Let's begin with a leucine. It sits on a helix near the C-terminus of our target, a bacterial ester cyclase, and offers its greasy side chain to whatever docks there. Around it lie a methionine-bearing loop, a strand whose backbone is open to hydrogen bonding, and a cluster of aromatic rings.

Here is the target: MAESNEERVRSANDEIIGNGNLDVVDQIFSSDYVVHTGDKDYKGTQFVRRFVNQLRSAIPDIRVGEVEILMQKDDTITWQRTLSGTHQASMMGIPPSGKSVEWRDILVTRFDGEQIIEEWAVSDLAGQLLLKLPPA

And here is our starting nanobody: QLQLVESGGGLVQAGGSLRLSCTASGSTVSMGWFRQGPGKEREFVAYIKVRSGTTYYADSVKGRFTISRDNAKNTLYLQMNSLKSEDTAVYYCAAIRGLSIGDPAVWGKGTRVTVSS

Predicted complex (target, then binder):
């Protein structure tokens, strides 16, 4: 049975974020990949590698929690995930708190065939990291 | 490029009050105050989500400090009442520009508050 786009999203989360398997990035993402986030666009699979490396370095016990499909039509899927772990190194300009953090990402992912080619992403990570800094 | 400029720090006697200001050069989705006392790590003081107005406070300042914002001026405030010597610190403004996966938090350069006995 051919893998669905929902199955591809779930597998990418498990392999890349959960397991840190960056060897599959070029299989899962198009070389023409772009992600739209905030007022910026990031291009190419090297962005994916850099982001995941930075994330896992700062939160080495990262876990993928809930992955929830919200809607899909044609080659496009809207979904969200919860992520958690312990903030142990500087990330996004925020010093480590040593505390557990949990955050949510919401993404729209567009496929070209079996590969992800375009995404729109929002993340609550920076806000959650700031809230966990130690109080006096 | 978002810039944050704090002001309002100074020397104050215990029991006194100060009001800190932080002016942002552009849009933010949330802002907060953080502080670093002598020999200590930077710590959370207070935080506000710009659209909802939801506020968060460290336990050590609840009831004494009030965070607020003038949306028209892109200015964040911290009203500090009943100041104690342990409130002595450099106070930093921080902001999140948007819910981006790639953008770092933006920090001001800080303003010093010294509370004397």
């Amino acid at each position: 049975m051919a893998e669905s786009n929902e199955e591809r999203v779930r597998s990418a989360n498990d392999e890349i974020i959960g397991n840190g398997n960056l060897d599959v990035v070029d299989q899962i993402f198009s070389s023409d990949y772009v992600v739209h986030t905030g007022d910026k666009d990031y291009k190419g699979t090297q962005f994916v590698r850099r982001f995941v490396n930075q994330l896992r370095s700062a939160i080495p016990d990262i876990r993928v929690g809930e992955v929830e499909i919200l809607m899909q039509k044609d080659d496009t899927i809207t979904w969200q995930r919860t992520l958690s772990g312990t903030h142990q190194a500087s990330m996004m300009g925020i010093p480590p708190s040593g505390k557990s953090v949990e955050w949510r990402d919401i993404l729209v992912t567009r496929f070209d065939g079996e590969q992800i080619i375009e995404e729109w992403a929002v993340s609550d990570l920076a806000g959650q990291l700031l809230l966990k800094l130690p109080p006096a | 490029q978002l810039q944050l400029v704090e002001s309002g720090g100074g020397l104050v006697q215990a029991g006194g009050s100060l009001r800190l200001s932080c002016t942002a050069s552009g849009s933010t989705v949330s802002m907060g105050w953080f502080r670093q006392g002598p020999g200590k790590e930077r710590e959370f003081v207070a935080y506000i989500k710009v659209r909802s107005g939801t506020t968060y406070y460290a336990d050590s300042v609840k009831g004494r400090f009030t965070i607020s914002r003038d949306n028209a001026k892109n200015t964040l405030y911290l009203q500090m009442n009943s100041l104690k010597s342990e409130d002595t610190a450099v106070y930093y403004c921080a902001a999140i520009r948007g819910l981006s996966i790639g953008d770092p938090a933006v920090w001001g350069k800080g303003t010093r508050v010294t509370v004397s006995s």

Numbering runs sequentially along each chain, with no antibody scheme, which makes our leucine target L130. The nanobody's framework covers it, while the CDR3 loop reaches toward the strand and the aromatics. All structures and outcomes here come from computation, and none from experiment. Each mutant is built on the best design so far and compared with it, and mutations are always in the binder.

We start with G102L. This CDR3 glycine only grazes target T37 and Y42. With leucine, predicted affinity is far lower. The mutant has no reliable docked structure, so I can only infer that a branched side chain is hard to accommodate here, or that this version of the loop needs glycine's flexibility.

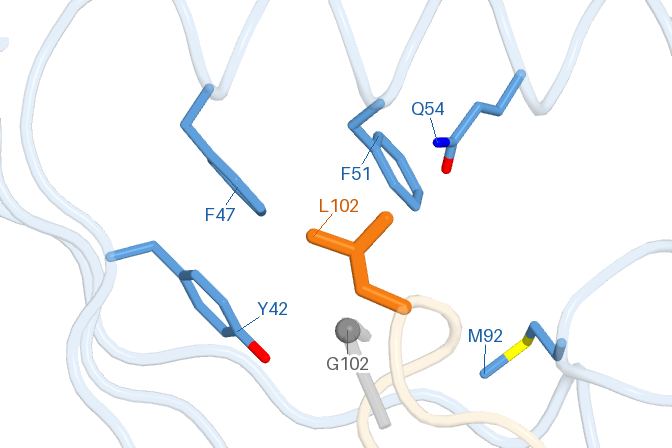
G102L laid onto the earlier pose, with the old residue in gray, the new one in orange, and target Y42, F47, F51, Q54 and M92 in blue. Only one of the repeated predictions is pictured each time, with dashes for its possible hydrogen bonds; the text goes by what most predictions agree on, which may be fewer bonds.

Now to the framework, with Y47L. The tyrosine rests against target L130 and L131. Predicted binding is reduced. The new contacts are uncertain, but leucine probably covers those two helix residues less well than a broad ring does.

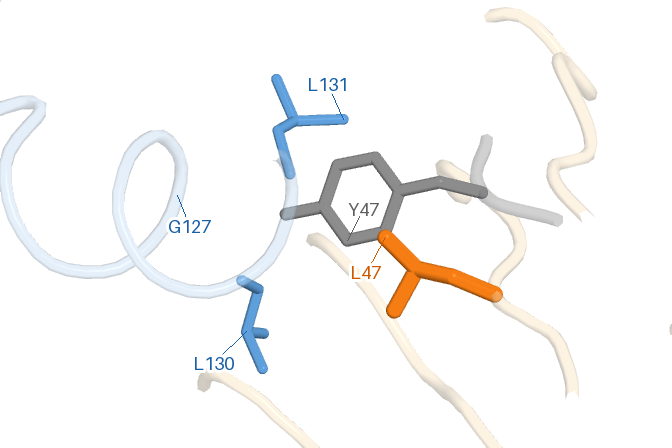
Y47L beside target G127, L130 and L131.

Y56R changes another tyrosine, one that leans on target L131. The modelled interaction gets much weaker. No dependable pose emerges, though a charged group would plausibly be a poor neighbour for a leucine, which cannot replace the water that the charge gives up.

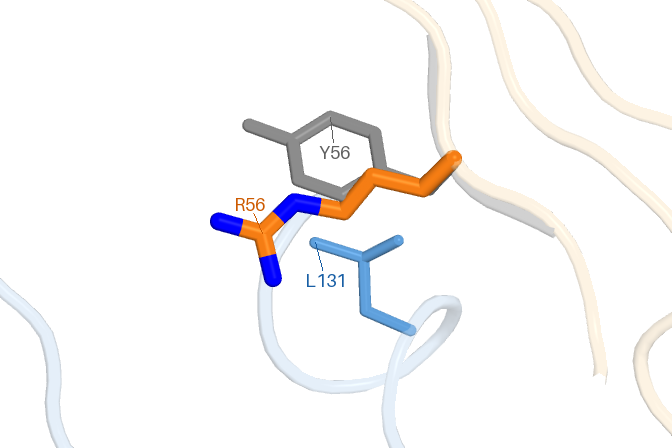
Y56R laid onto the earlier pose, next to target L131.

Back in CDR3, consider L99P. The leucine contacts target V122 and S123, and its backbone hydrogen-bonds to that of S123. Predicted affinity is lower with proline. We can't place this mutant with confidence, but proline lacks an amide hydrogen and restricts the chain, and either could disturb pairing with a strand.

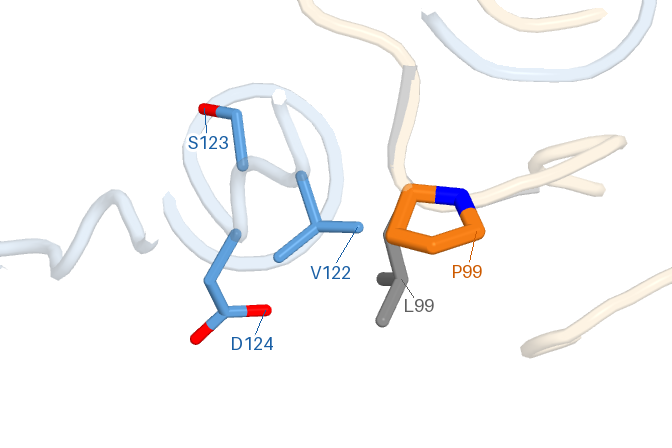
L99P alongside target V122, S123 and D124.

I101V removes a single carbon. The isoleucine nestles among target T37, F47, F51, A121 and S123, with a hydrogen bond from its backbone to T37. The result is reduced predicted binding. The pose is again unsettled, and my reading is that valine leaves part of this largely hydrophobic pocket empty.

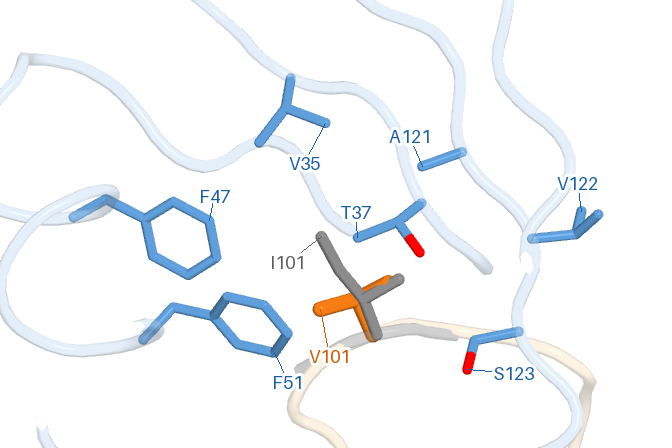
I101V among target T37, F47, F51, A121 and S123.

Next door is S100G, at a serine that hydrogen-bonds to target T37. Predicted affinity is higher, and this becomes the best design so far. Glycine gives up that bond and only brushes T37 and G38. Elsewhere, binder R97 is no longer close to the like charge of target K40, binder F44 switches its backbone hydrogen bond from target P134 to L133, and binder E43 leaves target A136. Perhaps a more flexible loop lets the whole nanobody settle, and that is worth more than the serine's bond.

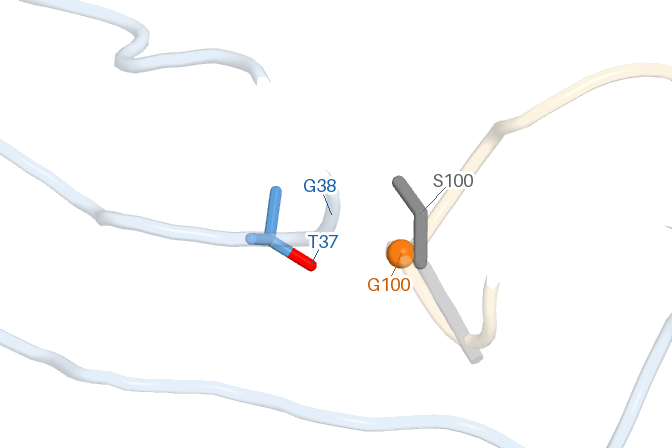
S100G near target T37 and G38.

Carrying S100G forward, we come to L99S. The leucine now lies against target V122, still paired with the backbone of S123. The modelled interaction gets weaker. Serine keeps both contacts, so they don't explain the difference, although a small polar side chain presumably buries less of the valine.

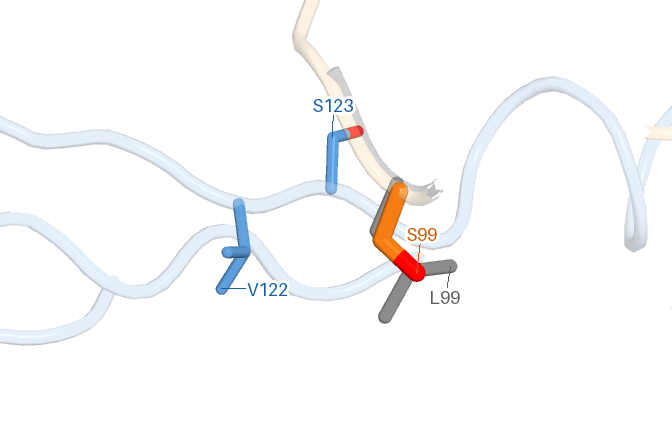
L99S with target V122 and S123.

Y56L+L99M changes both the tyrosine on target L131 and that same leucine on target V122. Predicted binding is essentially unchanged, and neither mutation is kept. Binder L56 hardly reaches L131, while M99 holds the backbone bond and lies along target S123 and D124. The framework also shifts on the target's tail, with binder F44 trading L133 for P134, and binder E41 and E43 picking up contacts. Both mutations might be neutral, or one might offset the other.

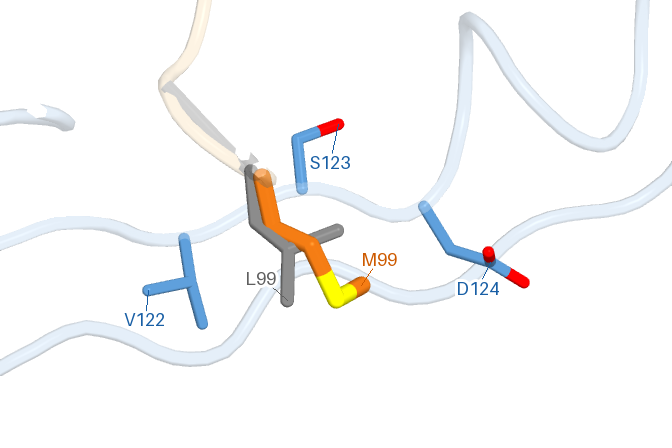
L99M, from the Y56L+L99M mutant, with target V122, S123 and D124.

Now take G102M. In the best design so far, this glycine makes only glancing contact with target F51 and M92. Predicted binding is improved, so G102M joins S100G. The methionine settles against target Y42 and F47, and other contacts appear: binder I101 with target F47, binder A105 with target L130, and binder W107 with target L133. A flexible, unbranched, sulfur-containing chain probably suits these rings better than leucine. Remember, though, that leucine was tried with S100 still present, so the comparison isn't clean.

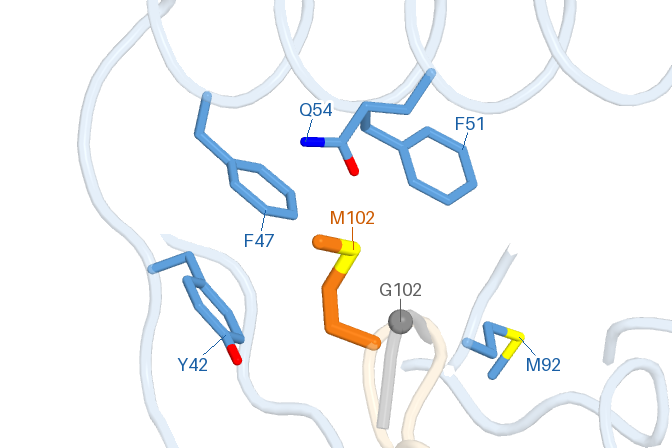
G102M among target Y42, F47, F51, Q54 and M92.

M102I then replaces that methionine, on target Y42 and F47, with a residue of similar size. Predicted affinity comes out lower. Yet isoleucine touches both rings and adds target F51, so having more neighbours doesn't guarantee a better fit. Branching next to the backbone may strain the loop or stop the side chain from adapting to the rings.

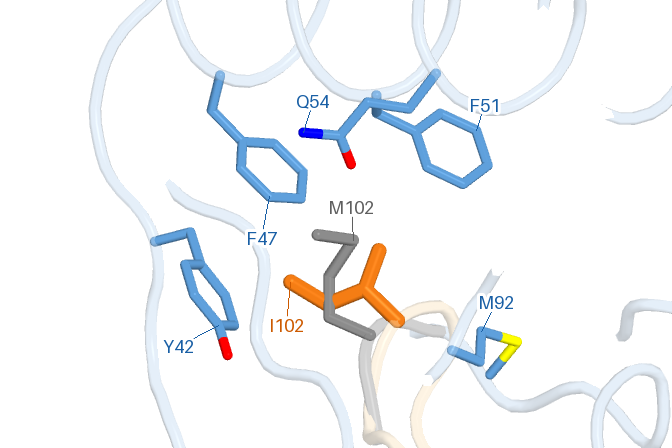
M102I with target Y42, F47 and F51, and nearby Q54 and M92.

We return to the framework for Y47I, where the tyrosine still covers target L130 and L131. Here the modelled interaction gets weaker. Isoleucine reaches both leucines, but binder W107 loses touch with target L133. Since leucine and isoleucine both fall short at this position, the tyrosine's size or flat shape seems to matter beyond simple greasiness.

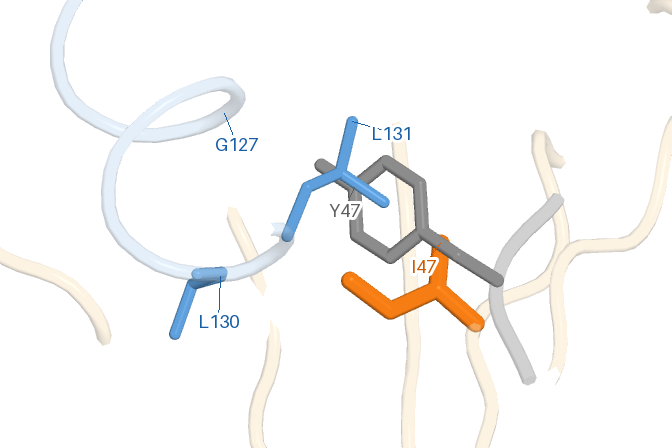
Y47I facing target G127, L130 and L131.

What about L99I? It swaps the leucine on target V122, backbone-bonded to S123, for its isomer. Predicted affinity is far lower. Both contacts survive, leaving the size of the drop unexplained. One possibility is that isoleucine's branch crowds the spot where the two backbones meet.

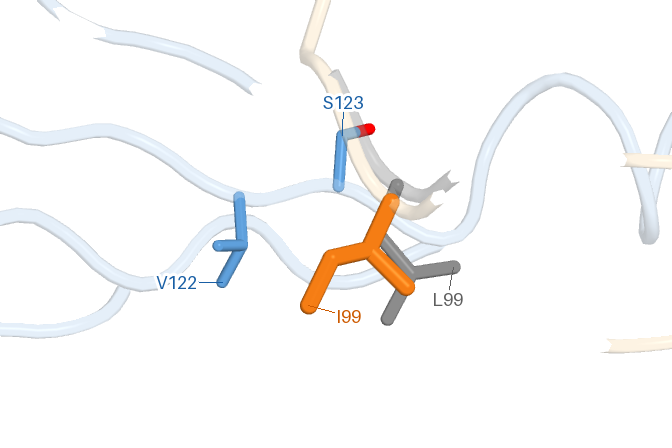
L99I against target V122 and S123.

I96S takes us to the base of CDR3, where the isoleucine sits on target A126 and L130. Predicted binding is sharply reduced. Serine just skims A126 and no longer reaches L130. Further along, binder I101 loses target F47, and binder M102 loses target Y42. That suggests I96 both covers the helix and supports the rest of the loop.

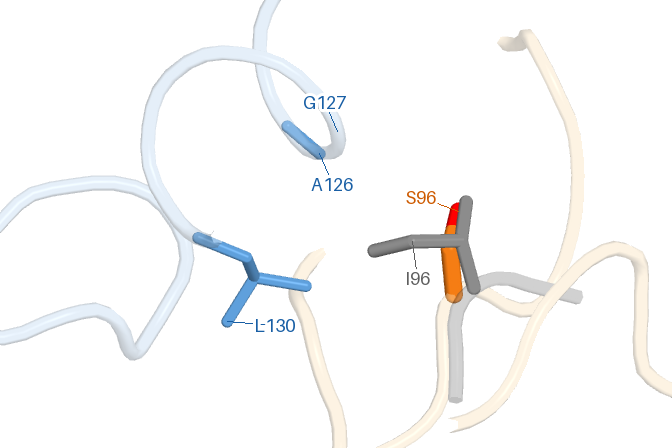
I96S beside target A126, G127 and L130.

In D103F, we change an aspartate that lies near another negative charge, target D39. The modelled interaction becomes much weaker. Phenylalanine removes that pairing and contacts target G38, but binder I101 comes away from target F47 and S123, and binder M102 from target Y42. The bulky ring probably displaces the loop, costing more than any relief from repulsion.

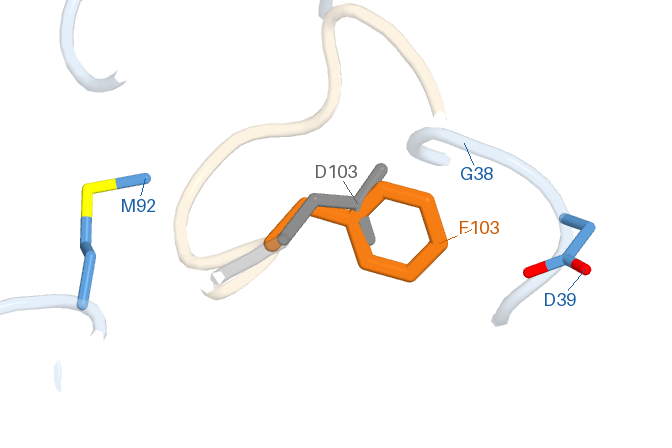
D103F near target G38, D39 and M92.

I96W puts a tryptophan in place of the isoleucine on target A126 and L130. This mutant has far lower predicted affinity. The ring touches both residues and also target G127, but the nanobody docks differently. Taken with the serine result, this looks like a space suited to a medium hydrophobic side chain, which tryptophan overfills.

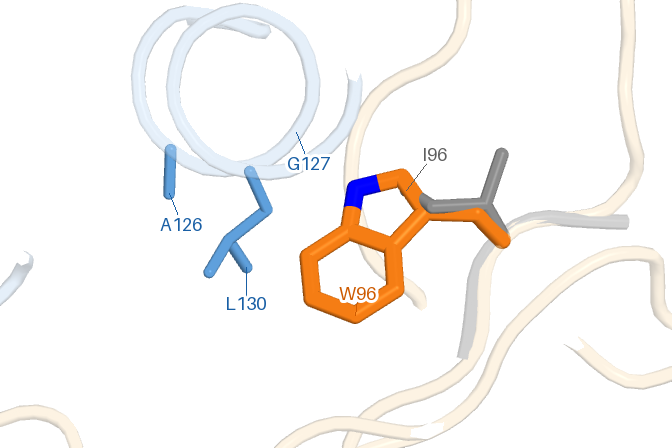
I96W with target A126, G127 and L130, the old binder laid onto the new pose.

With P104E, the residue in question is a proline resting on target M92. Predicted binding stays about the same, and we keep the proline. Glutamate also contacts M92, although binder I101 loses its packing with target S123, and binder A105 with target L130. Its methylene groups may stand in for the proline ring while the charge stays in water.

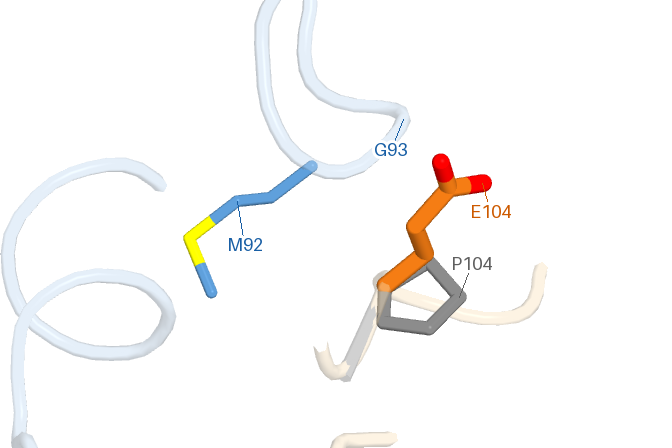
P104E next to target M92 and G93.

Now consider G98S+L99Y. The glycine has no consistent partner on the target, and the leucine has its familiar contacts with target V122 and S123. The modelled interaction gets stronger, and both mutations are kept. Binder S98 lightly touches target G38, and Y99 lies on V122 with the backbone bond intact, while binder I101 loses target F47. The ring may cover the strand better, or the serine may steady the loop, but we can't assign the gain to either alone.

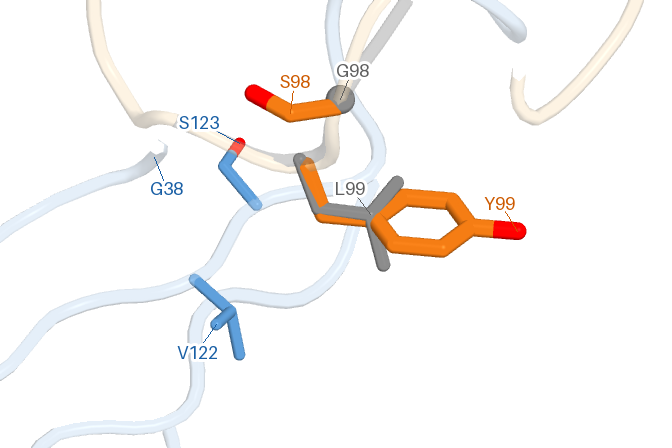
G98S+L99Y with target G38, V122 and S123.

That makes G98S+L99Y+S100G+G102M the best design overall, with a confidently modelled interface and far higher predicted affinity than the start.

Here is its sequence: QLQLVESGGGLVQAGGSLRLSCTASGSTVSMGWFRQGPGKEREFVAYIKVRSGTTYYADSVKGRFTISRDNAKNTLYLQMNSLKSEDTAVYYCAAIRSYGIMDPAVWGKGTRVTVSS

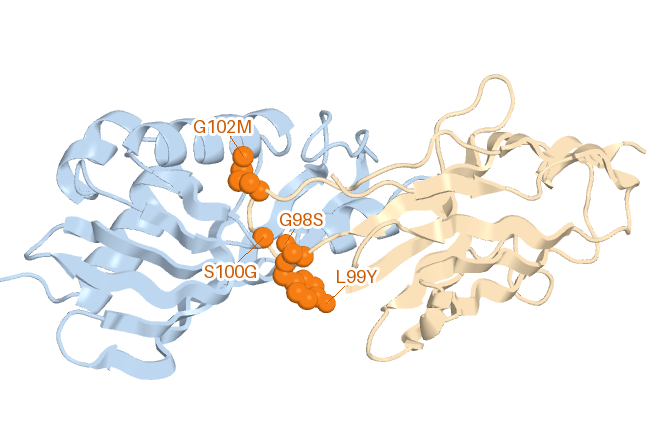
The final complex, with the target in pale blue, the binder in pale orange, and side chains that differ from the start as orange spheres.

So what does this target want from a binder? Around target L130, L131 and L133, the predictions favor a hydrophobic, largely aromatic cover, supplied by binder F34, F44, Y47, Y56, I96 and W107. Of the positions varied there, 47 prefers tyrosine to an aliphatic residue, 56 prefers it to arginine, and 96 does best with the medium bulk of isoleucine.

Along the strand, they favor a backbone hydrogen bond from binder position 99 to target S123, with a substantial side chain over target V122: leucine or, better, tyrosine together with serine at 98. At the aromatic cluster, they favor a binder loop with glycine at 100, isoleucine at 101 and a pliable methionine at 102. A salt bridge from binder R97 to target D39 and a backbone bond from binder A105 to target M92 round out the interface, though neither residue is varied here.

The predictions argue against proline, serine or isoleucine at 99, a shorter side chain at 101, branched ones at 102, and phenylalanine in place of the aspartate at 103. Even on a site this greasy, they favor side chains of the appropriate shape over simply adding hydrophobic bulk.